Reading a Nanobody Interface, One Mutation at a Time

Our target is a DUF4351 domain-containing protein from Thermosynechococcus, and the chain we work with may be just one domain of it. Here is the target sequence: AREEGLQQGLQQGLQQGLQQGLQQGLQEGEVLVVLRLLRRRFGSVPRELEECIRHLSPNQIEALAEALLDFTDLEEVFAWLNRSA

The binder is a nanobody, a single antibody domain that usually makes most of its contacts through three loops, CDR1, CDR2 and CDR3. We begin from this nanobody: EVQLVESGGGLVQPGGSLRLSCAASGFTSRYYIMAWFRQAPGKEREGVSGIVLRDGSTYYADSVKGRFTISSDNAKNTVYLQMNSLRPEDTAVYYCARRIYIKDIGLDPSLFSYWGKGTLVTVSS

A model of the two together, with the target as the first chain:
Amino acid sequence: AREEGLQQGLQQGLQQGLQQGLQQGLQEGEVLVVLRLLRRRFGSVPRELEECIRHLSPNQIEALAEALLDFTDLEEVFAWLNRSA
Amino acid sequence: EVQLVESGGGLVQPGGSLRLSCAASGFTSRYYIMAWFRQAPGKEREGVSGIVLRDGSTYYADSVKGRFTISSDNAKNTVYLQMNSLRPEDTAVYYCARRIYIKDIGLDPSLFSYWGKGTLVTVSS
């Protein structure tokens, strides 16, 4: 009973850790794609803007990915972040 | 490359005045906050004043309110700190720093991405 409870707790902890890691990896991948698209359209992306984008929620990252299709310059990214935050 | 270069530090008597300048080069945007920090020997770096480039909003630590004034000259990409009625406790290395403005107007040093090398201000008789 004690050994079974320990094994179950370890298995649950491992499963939760793997699920968190996968979710974080998917979000990091979305950030990398958005940053690549911004660099492709506008050249370099300032370090401060990159850091801000990296900390957006999954919903915000996805919304930015769609909105950037309509942007004509990098200042619109700053403006978007101010409206959406 | 973004560079922030401070100038204007020096030795001044208590009650005196100094004007610090921070010249910025490289990429800029109206969506930045420029700020002055200071660090005295043996103490943590603390926020002194900040300015939001977009609308000119300013912020001051309680210890400097009424004595220090921050301003910007956007045409020169330069920010100034006018320091009046200086006291010995104002002695410190003063740093210019820059962060992005996204509705959060904190002067926590960890929020600032670029830093100048600092300029020494000594207030002593």
């Amino acid at each position: 009973a004690r050994e079974e409870g320990l094994q179950q707790g370890l298995q649950q902890g491992l499963q939760q850790g793997l699920q968190q890691g996968l979710q974080q990896g998917l979000q990091e991948g979305e950030v990398l794609v958005v940053l690549r698209l911004l660099r492709r359209r506008f050249g370099s992306v300032p370090r401060e803007l990159e850091e801000c984008i990296r900390h957006l929620s999954p919903n915000q990252i996805e919304a930015l990915a769609e909105a950037l299709l309509d942007f004509t310059d990098l200042e619109e990214v700053f403006a978007w972040l101010n409206r959406s935050a | 490359e973004v560079q922030l270069v401070e100038s204007g530090g020096g030795l001044v008597q208590p009650g005196g005045s100094l004007r610090l300048s921070c010249a910025a080069s490289g990429f800029t945007s109206r969506y930045y906050i420029m700020a002055w920090f200071r660090q005295a020997p043996g103490k943590e770096r603390e926020g002194v004043s900040g300015i939001v480039l977009r609308d000119g909003s300013t912020y001051y630590a309680d210890s400097v309110k009424g004595r220090f004034t921050i301003s910007s000259d956007n045409a020169k990409n330069t920010v100034y700190l006018q320091m009046n009625s200086l006291r010995p406790e104002d002695t410190a290395v003063y740093y210019c720093a820059r962060r992005i403005y996204i509705k959060d107007i904190g002067l926590d040093p960890s929020l600032f991405s670029y830093w100048g090398k600092g300029t020494l201000v000594t207030v002593s008789s």

Residues are numbered sequentially along each chain. The structures are computed, and every effect on binding I mention comes from a structure prediction model, not from an experiment at the bench.

The site lies mostly on helices. Oily surface comes from the target's Pro46, Leu49, Cys52, Leu74, Phe78, Ala79 and Leu81. Around it sit polar and charged groups: Arg47, Glu48, Glu75 and Asn82. In the starting model, CDR1 lies over Phe78 and its neighbors, while CDR3 reaches Glu48, Cys52, Leu81 and Asn82. This nanobody is our first baseline. A mutation joins the baseline only when its candidate ranks higher.

The first candidate has histidine in place of Tyr32, in CDR1. It ranks lower than the baseline in the predictions. Tyr32 hydrogen-bonds to the target's Glu48 and rests against Glu48 and Phe78. For the histidine, the model does not settle on a placement we can trust. Histidine is also a polar ring, so the contacts alone do not tell us why it does less well here.

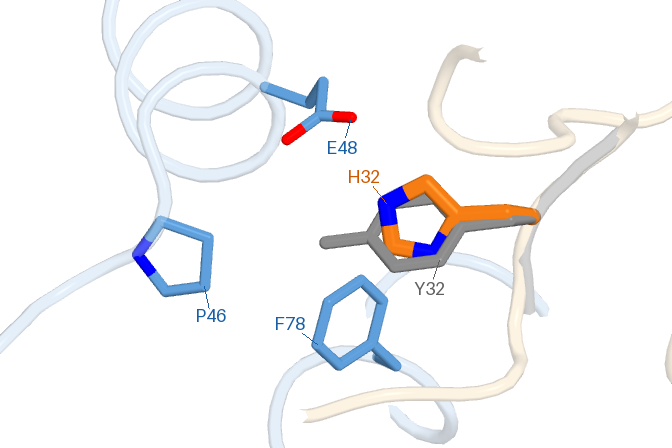
Histidine in place of the binder's Tyr32, laid onto the earlier design's pose, with the target's Pro46, Glu48 and Phe78 drawn; the old side chain is gray, the new one orange and the target blue. Each close-up shows one of several predicted models, with close polar atoms joined by dashes; some don't hold up in repeat predictions, and the text doesn't count them.

The next candidate carries four mutations: glutamine in place of Ser29, phenylalanine in place of Tyr32, glutamate in place of Arg54 and aspartate in place of Ser113. Together they are computed to be unfavorable. In the baseline, Ser29 hydrogen-bonds to the target's Glu75 and touches Phe78, Tyr32 works on Glu48 and Phe78, and Arg54, in CDR2, has no lasting contact. Ser113, in CDR3, hydrogen-bonds to Arg47 through its backbone and lies against Glu48. The new contacts are not reliably resolved. Aspartate 113 would probably put one negative charge near another, Glu48, but we cannot divide the blame among four changes.

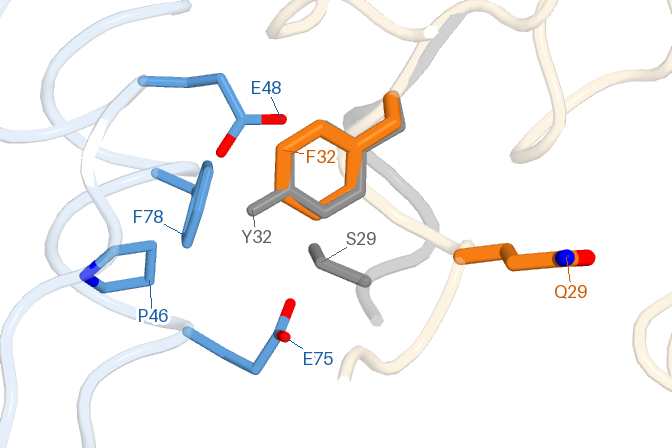
Phenylalanine in place of the binder's Tyr32 and glutamine in place of Ser29, laid onto the earlier design's pose, with the target's Pro46, Glu48, Glu75 and Phe78 drawn.

Now a single mutation at that CDR3 position: lysine in place of Ser113. Predicted affinity is lower than the baseline's. The small serine sits between the target's Arg47 and Glu48, and the model gives no dependable placement for its replacement. A plausible reason is that lysine brings bulk and a positive charge close to Arg47. Here, at least, the loss belongs to one mutation.

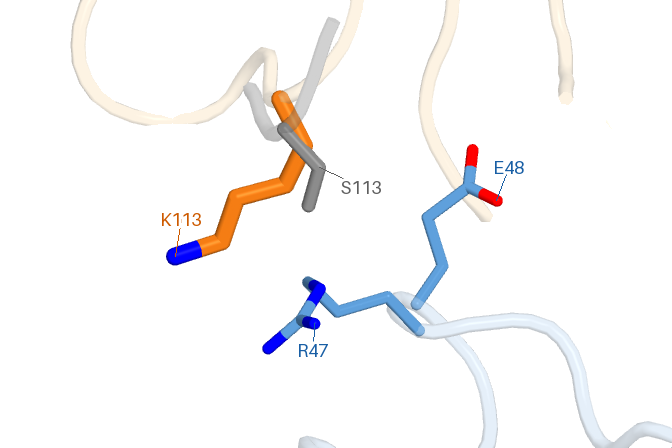
Lysine in place of the binder's Ser113, with the target's Arg47 and Glu48 drawn.

The next candidate joins aspartate in place of Ser29 with threonine in place of Ile100. Predicted affinity falls. Ser29 had its hydrogen bond to the target's Glu75, and Ile100, in CDR3, was lying against Glu48, Leu49 and Phe78. Neither new side chain is placed with confidence. Aspartate is negative, like Glu75, so repulsion may contribute, though the pair does not show which mutation matters more.

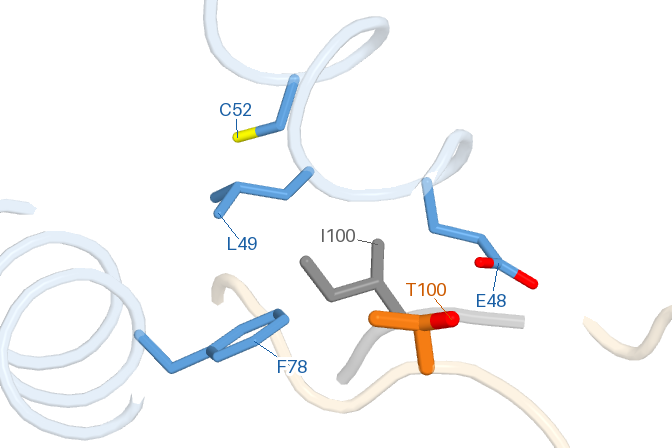
Threonine in place of the binder's Ile100, with the target's Glu48, Leu49, Cys52 and Phe78 drawn.

Next come tyrosine in place of Phe27, in CDR1, and leucine in place of Ile102, in CDR3. This pair ranks higher than the baseline in the predictions. Phe27 covers the target's Pro46, Leu74 and Phe78; tyrosine keeps all of that and adds a hydrogen bond to Glu75. Leucine 102 stays on Cys52 and Leu81 and also reaches Asn82. Elsewhere, Tyr32 gives up its hydrogen bond to Glu48, and Ile100 moves off Leu49. The extra hydroxyl of tyrosine is a likely help, but the two mutations share the credit. Both enter the baseline.

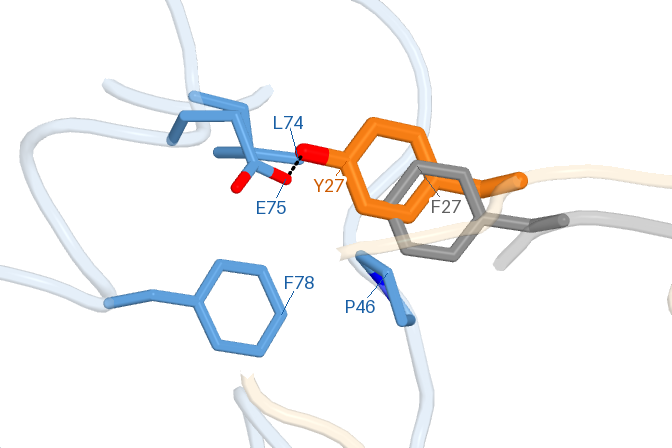
Tyrosine in place of the binder's Phe27, with the target's Pro46, Leu74, Glu75 and Phe78 drawn.

On this new baseline we try arginine in place of Tyr114, near the end of CDR3. Predicted affinity is about level, so the baseline stays as it is. Tyr114 rests on the target's Arg47 and Glu48. The arginine keeps Glu48 but sits near Arg47, a like charge, which may offset what it offers. Other contacts shuffle: Arg54 gains a hydrogen bond to Asn82 and Ile100 regains Leu49, while Ile100 leaves Cys52, Leu102 leaves Asn82 and Ser113 leaves Glu48.

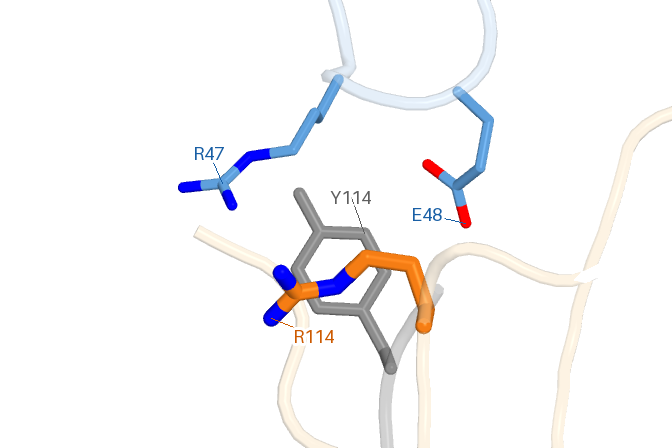
Arginine in place of the binder's Tyr114, with the target's Arg47 and Glu48 drawn.

Threonine in place of Ile100 returns, this time alone. It is computed to be unfavorable. In the current baseline, Ile100 lies against the target's Glu48, Cys52 and Phe78, and the model cannot place the threonine reliably. Threonine is smaller and more polar, so it probably covers this partly oily patch less well. With no partner mutation present, the drop can be assigned to position 100.

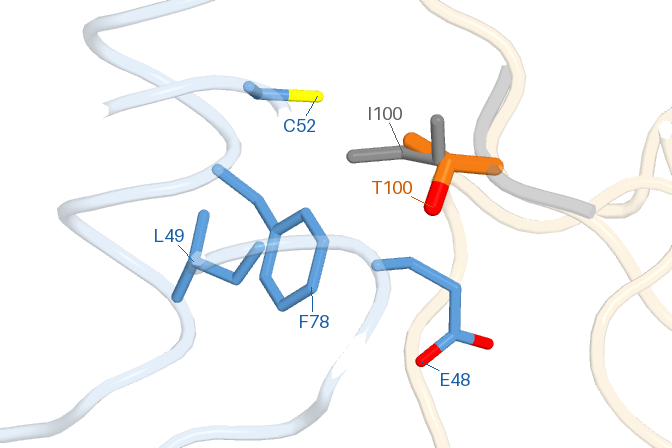
Threonine in place of the binder's Ile100, with the target's Glu48, Leu49, Cys52 and Phe78 drawn.

Two earlier mutations now appear together: histidine in place of Tyr32 and arginine in place of Tyr114. The candidate ranks about the same as the baseline, and neither mutation is kept. This time the histidine is placed, hydrogen-bonding to the target's Glu48 and touching Phe78. Arginine 114 leaves Arg47, stays on Glu48 and forms a salt bridge with Glu51, a sensible pairing of opposite charges. Glu1 now touches Arg47, and Arg30 gains a salt bridge and a backbone hydrogen bond to Glu75. Against that, Leu102 loses Asn82 and Ser113 loses Glu48. The contacts look richer, yet the predicted ranking hardly moves.

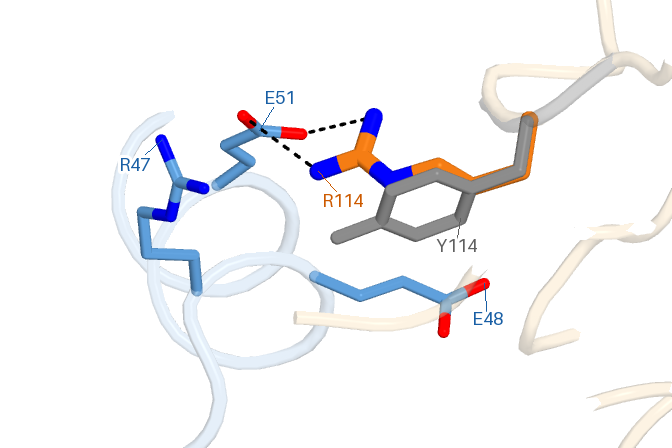
Arginine in place of the binder's Tyr114, with the old binder laid onto the new pose and the target's Arg47, Glu48 and Glu51 drawn.

The next candidate uses the same histidine in place of Tyr32 and arginine in place of Tyr114, and adds tyrosine in place of Phe112 and threonine in place of Ser113. Predicted affinity rises above the baseline's. Histidine 32 again hydrogen-bonds to the target's Glu48, and arginine 114 again bridges to Glu51. Position 112 has no lasting target contact before or after. Threonine 113 loses the backbone hydrogen bond to Arg47 and only grazes Glu48 and Glu51. Tyr27 adds a hydrogen bond to the backbone of Glu75, the backbone of Arg30 bonds to Glu75, and Ile100 trades Cys52 for Leu49, while Leu102 lets go of Asn82. The previous candidate suggests that the 112 and 113 pair tips the balance, but their own contacts do not explain how. All four mutations join the baseline.

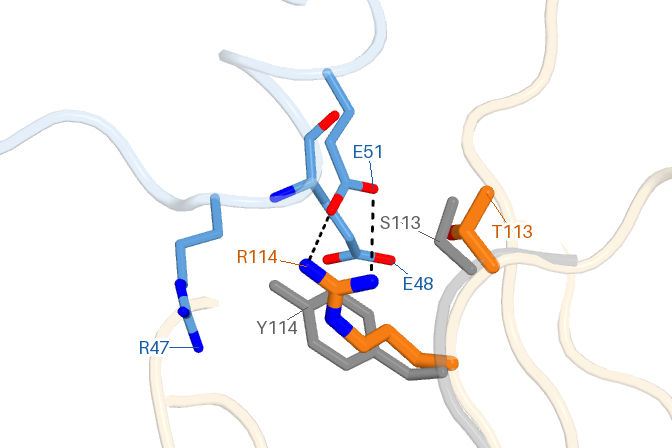
Arginine in place of the binder's Tyr114 and threonine in place of Ser113, with the old binder laid onto the new pose and the target's Arg47, Glu48 and Glu51 drawn.

We turn to CDR2, with valine in place of Arg54. Predicted affinity is much higher than the baseline's. Yet neither the arginine nor the valine holds a steady contact with the target. Nearby changes are modest: Ile100 reaches Cys52 again and Lys103 settles on Asn82, while Leu102 leaves Cys52. Those shifts do not account for so large a gain, so the cause stays open. As a single mutation, though, valine earns the credit, and it enters the baseline.

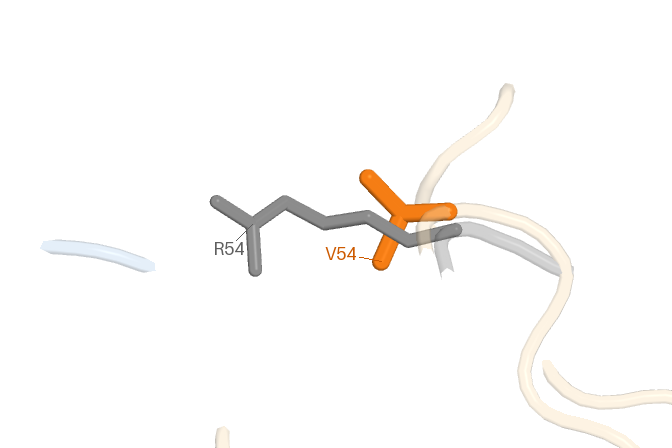
Valine in place of the binder's Arg54, with no target residue close enough to be drawn.

Now phenylalanine goes in place of Tyr27 and isoleucine in place of Leu102, returning both positions to their starting residues. The candidate ranks lower in the predictions. Tyr27 had covered the target's Pro46, Leu74 and Phe78 and made hydrogen bonds to Glu75, including one to its backbone. Phenylalanine keeps Pro46 and Phe78 but has no hydroxyl with which to make those bonds. At position 102, leucine touches Leu81 and Ala85, and isoleucine keeps only Ala85. Glu1 also loses a hydrogen bond to the backbone of Arg47, Ile100 loses Cys52, and Lys103 swaps Asn82 for Ala85. The two mutations remain tied together.

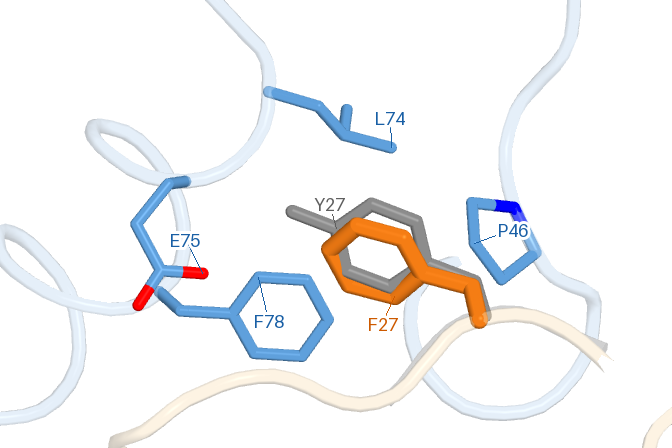
Phenylalanine in place of the binder's Tyr27, with the target's Pro46, Leu74, Glu75 and Phe78 drawn.

Staying in CDR1, we combine histidine in place of Arg30 with aspartate in place of Tyr31. The pair is computed to be strongly unfavorable. The backbone of Arg30 hydrogen-bonds to the target's Glu75, and the ring of Tyr31 covers Phe78, Ala79 and Asn82. Neither replacement is placed dependably. Aspartate is small, charged and has no ring, so it is probably a poor cover for Phe78, although the histidine may also play a part.

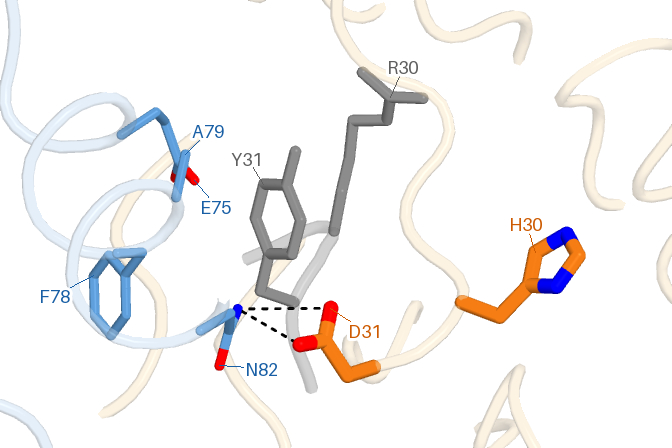
Aspartate in place of the binder's Tyr31 and histidine in place of Arg30, with the target's Glu75, Phe78, Ala79 and Asn82 drawn.

Another pair follows: arginine in place of His32 and leucine in place of Lys103. Predicted affinity falls a long way. His32 hydrogen-bonds to the target's Glu48 and lies against Glu48 and Phe78, while Lys103 rests on Asn82. An arginine could in principle pair with Glu48, so charge alone does not predict this result. With the new side chains poorly resolved, we cannot say which mutation does the harm.

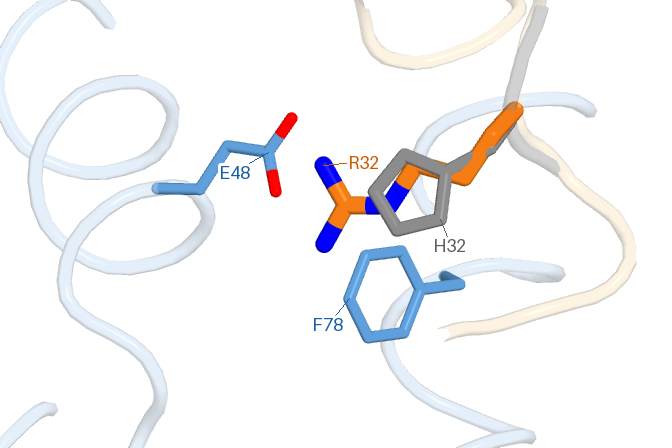
Arginine in place of the binder's His32, laid onto the earlier design's pose, with the target's Glu48 and Phe78 drawn.

Next is leucine in place of Arg98, at the start of CDR3. It ranks far lower than the baseline in the predictions. Arg98 holds a salt bridge with the target's Glu48; leucine carries no charge, cannot replace it, and makes only glancing contact. Arg114 also loses its hold on Glu48 and its salt bridge with Glu51. One mutation, then, goes with the loss of both charge pairings.

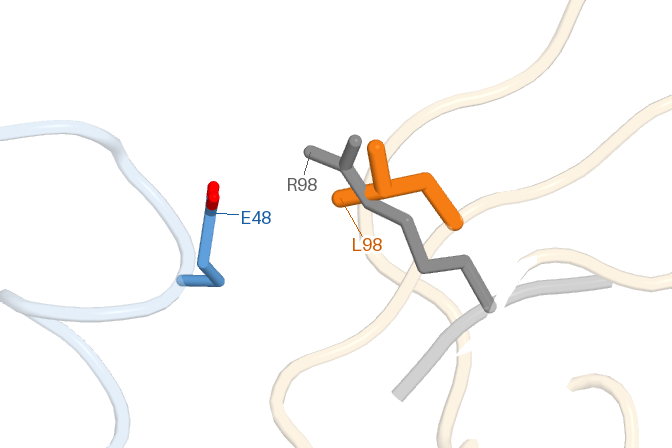
Leucine in place of the binder's Arg98, with the target's Glu48 drawn.

Back in CDR1, threonine goes in place of Ser29 and arginine in place of Tyr31. Predicted affinity is much lower. Ser29 had bonded to the target's Glu75 and touched Phe78, and Tyr31 had covered Phe78, Ala79 and Asn82. The new pair has no trustworthy placement. As with aspartate earlier, the aromatic ring at position 31 is gone, a likely cost beside Phe78, but the threonine is not cleared.

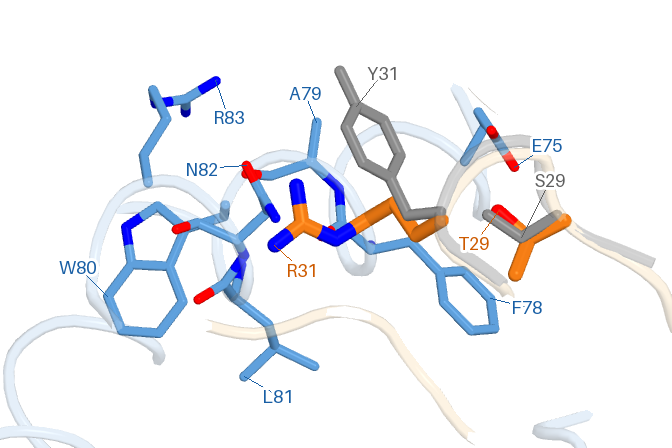
Arginine in place of the binder's Tyr31 and threonine in place of Ser29, laid onto the earlier design's pose, with the target's Glu75, Phe78, Ala79, Trp80, Leu81, Asn82 and Arg83 drawn.

A four-mutation candidate comes next: alanine in place of Tyr27, asparagine in place of Ser29, phenylalanine in place of Ile100 and arginine in place of Lys103. The set is computed to be heavily unfavorable. It touches the residues that meet the target's Pro46, Leu74, Glu75 and Phe78 in CDR1, and Glu48, Leu49, Cys52, Phe78 and Asn82 in CDR3. None of the replacements is confidently placed. Alanine has neither ring nor hydroxyl, so it probably gives up much of what Tyr27 does, but the individual shares are unknown.

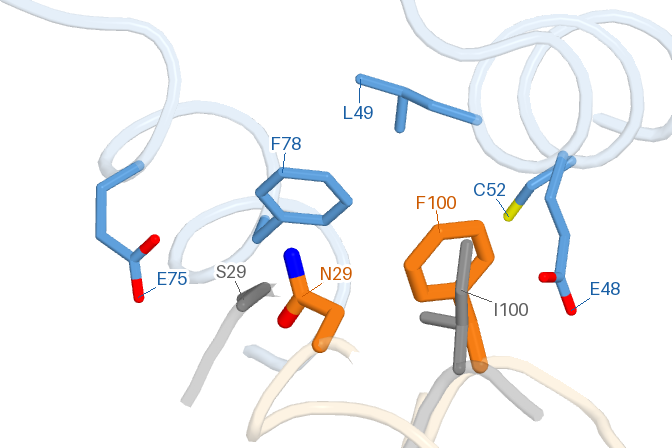
Phenylalanine in place of the binder's Ile100 and asparagine in place of Ser29, with the target's Glu48, Leu49, Cys52, Glu75 and Phe78 drawn.

Finally for position 27, lysine in place of Tyr27, by itself. Predicted affinity drops steeply. The tyrosine's cover over the target's Pro46, Leu74 and Phe78 disappears, along with its hydrogen bonds to Glu75, and lysine finds no steady contact. Leu102 gains Cys52, but His32 loses its packing against Glu48. A positive charge near Glu75 evidently does not make up for the missing aromatic ring in this model.

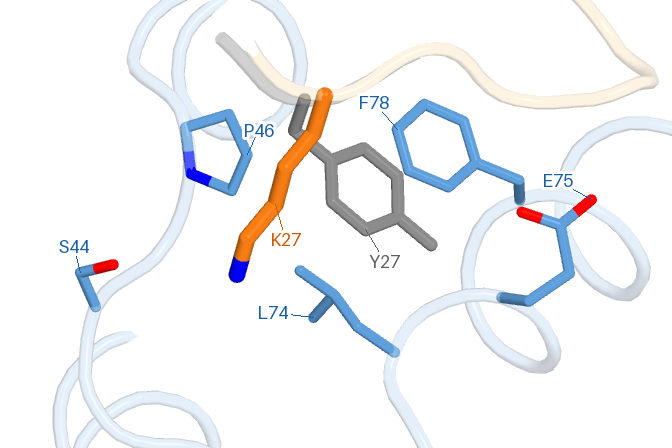
Lysine in place of the binder's Tyr27, with the target's Ser44, Pro46, Leu74, Glu75 and Phe78 drawn.

The best design overall is therefore the baseline set by valine 54, and it ranks far higher than the starting nanobody in the predictions. Relative to the start, it carries Tyr27, His32, Val54, Leu102, Tyr112, Thr113 and Arg114. Its sequence is: EVQLVESGGGLVQPGGSLRLSCAASGYTSRYHIMAWFRQAPGKEREGVSGIVLVDGSTYYADSVKGRFTISSDNAKNTVYLQMNSLRPEDTAVYYCARRIYLKDIGLDPSLYTRWGKGTLVTVSS

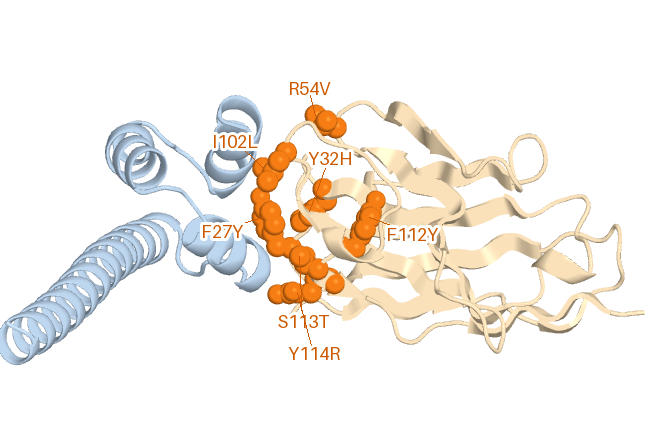
The whole final complex, with the target pale blue, the binder pale orange, and the side chains that differ from the start shown as orange spheres.

So what does this target want from a binder? The predictions favor an aromatic ring with a hydroxyl at position 27, to cover the target's Pro46, Leu74 and Phe78 and to bond with Glu75. Lysine alone fails there by a wide margin, and phenylalanine and alanine sit in losing combinations. They also favor keeping tyrosine at 31 over Phe78, though both replacements were tested only in pairs.

In CDR3, they favor arginine at 98 to pair with Glu48, and isoleucine at 100 to fill the patch around Phe78; threonine alone is worse there, and phenylalanine has only been seen in a losing group. Arginine at 114 can reach Glu51, but it looks neutral alone and joins a gain only in company. Histidine at 32 likewise depends on its surroundings: worse in the starting design, acceptable alongside Arg114. Leucine at 102 has always moved together with position 27, so its own value is unsettled.

Serine at 29 is worth leaving alone, since every replacement sits in a losing combination, though none was isolated. The same caution covers Lys103. At 113, keep the side chain small and uncharged: lysine loses by itself and aspartate within a group, while threonine is carried in a winning set. Valine at 54 is strongly favored for reasons the contacts do not reveal. Above all, avoid stripping the rings from CDR1, losing the positive charge that meets Glu48, or placing negative charge beside the target's glutamates.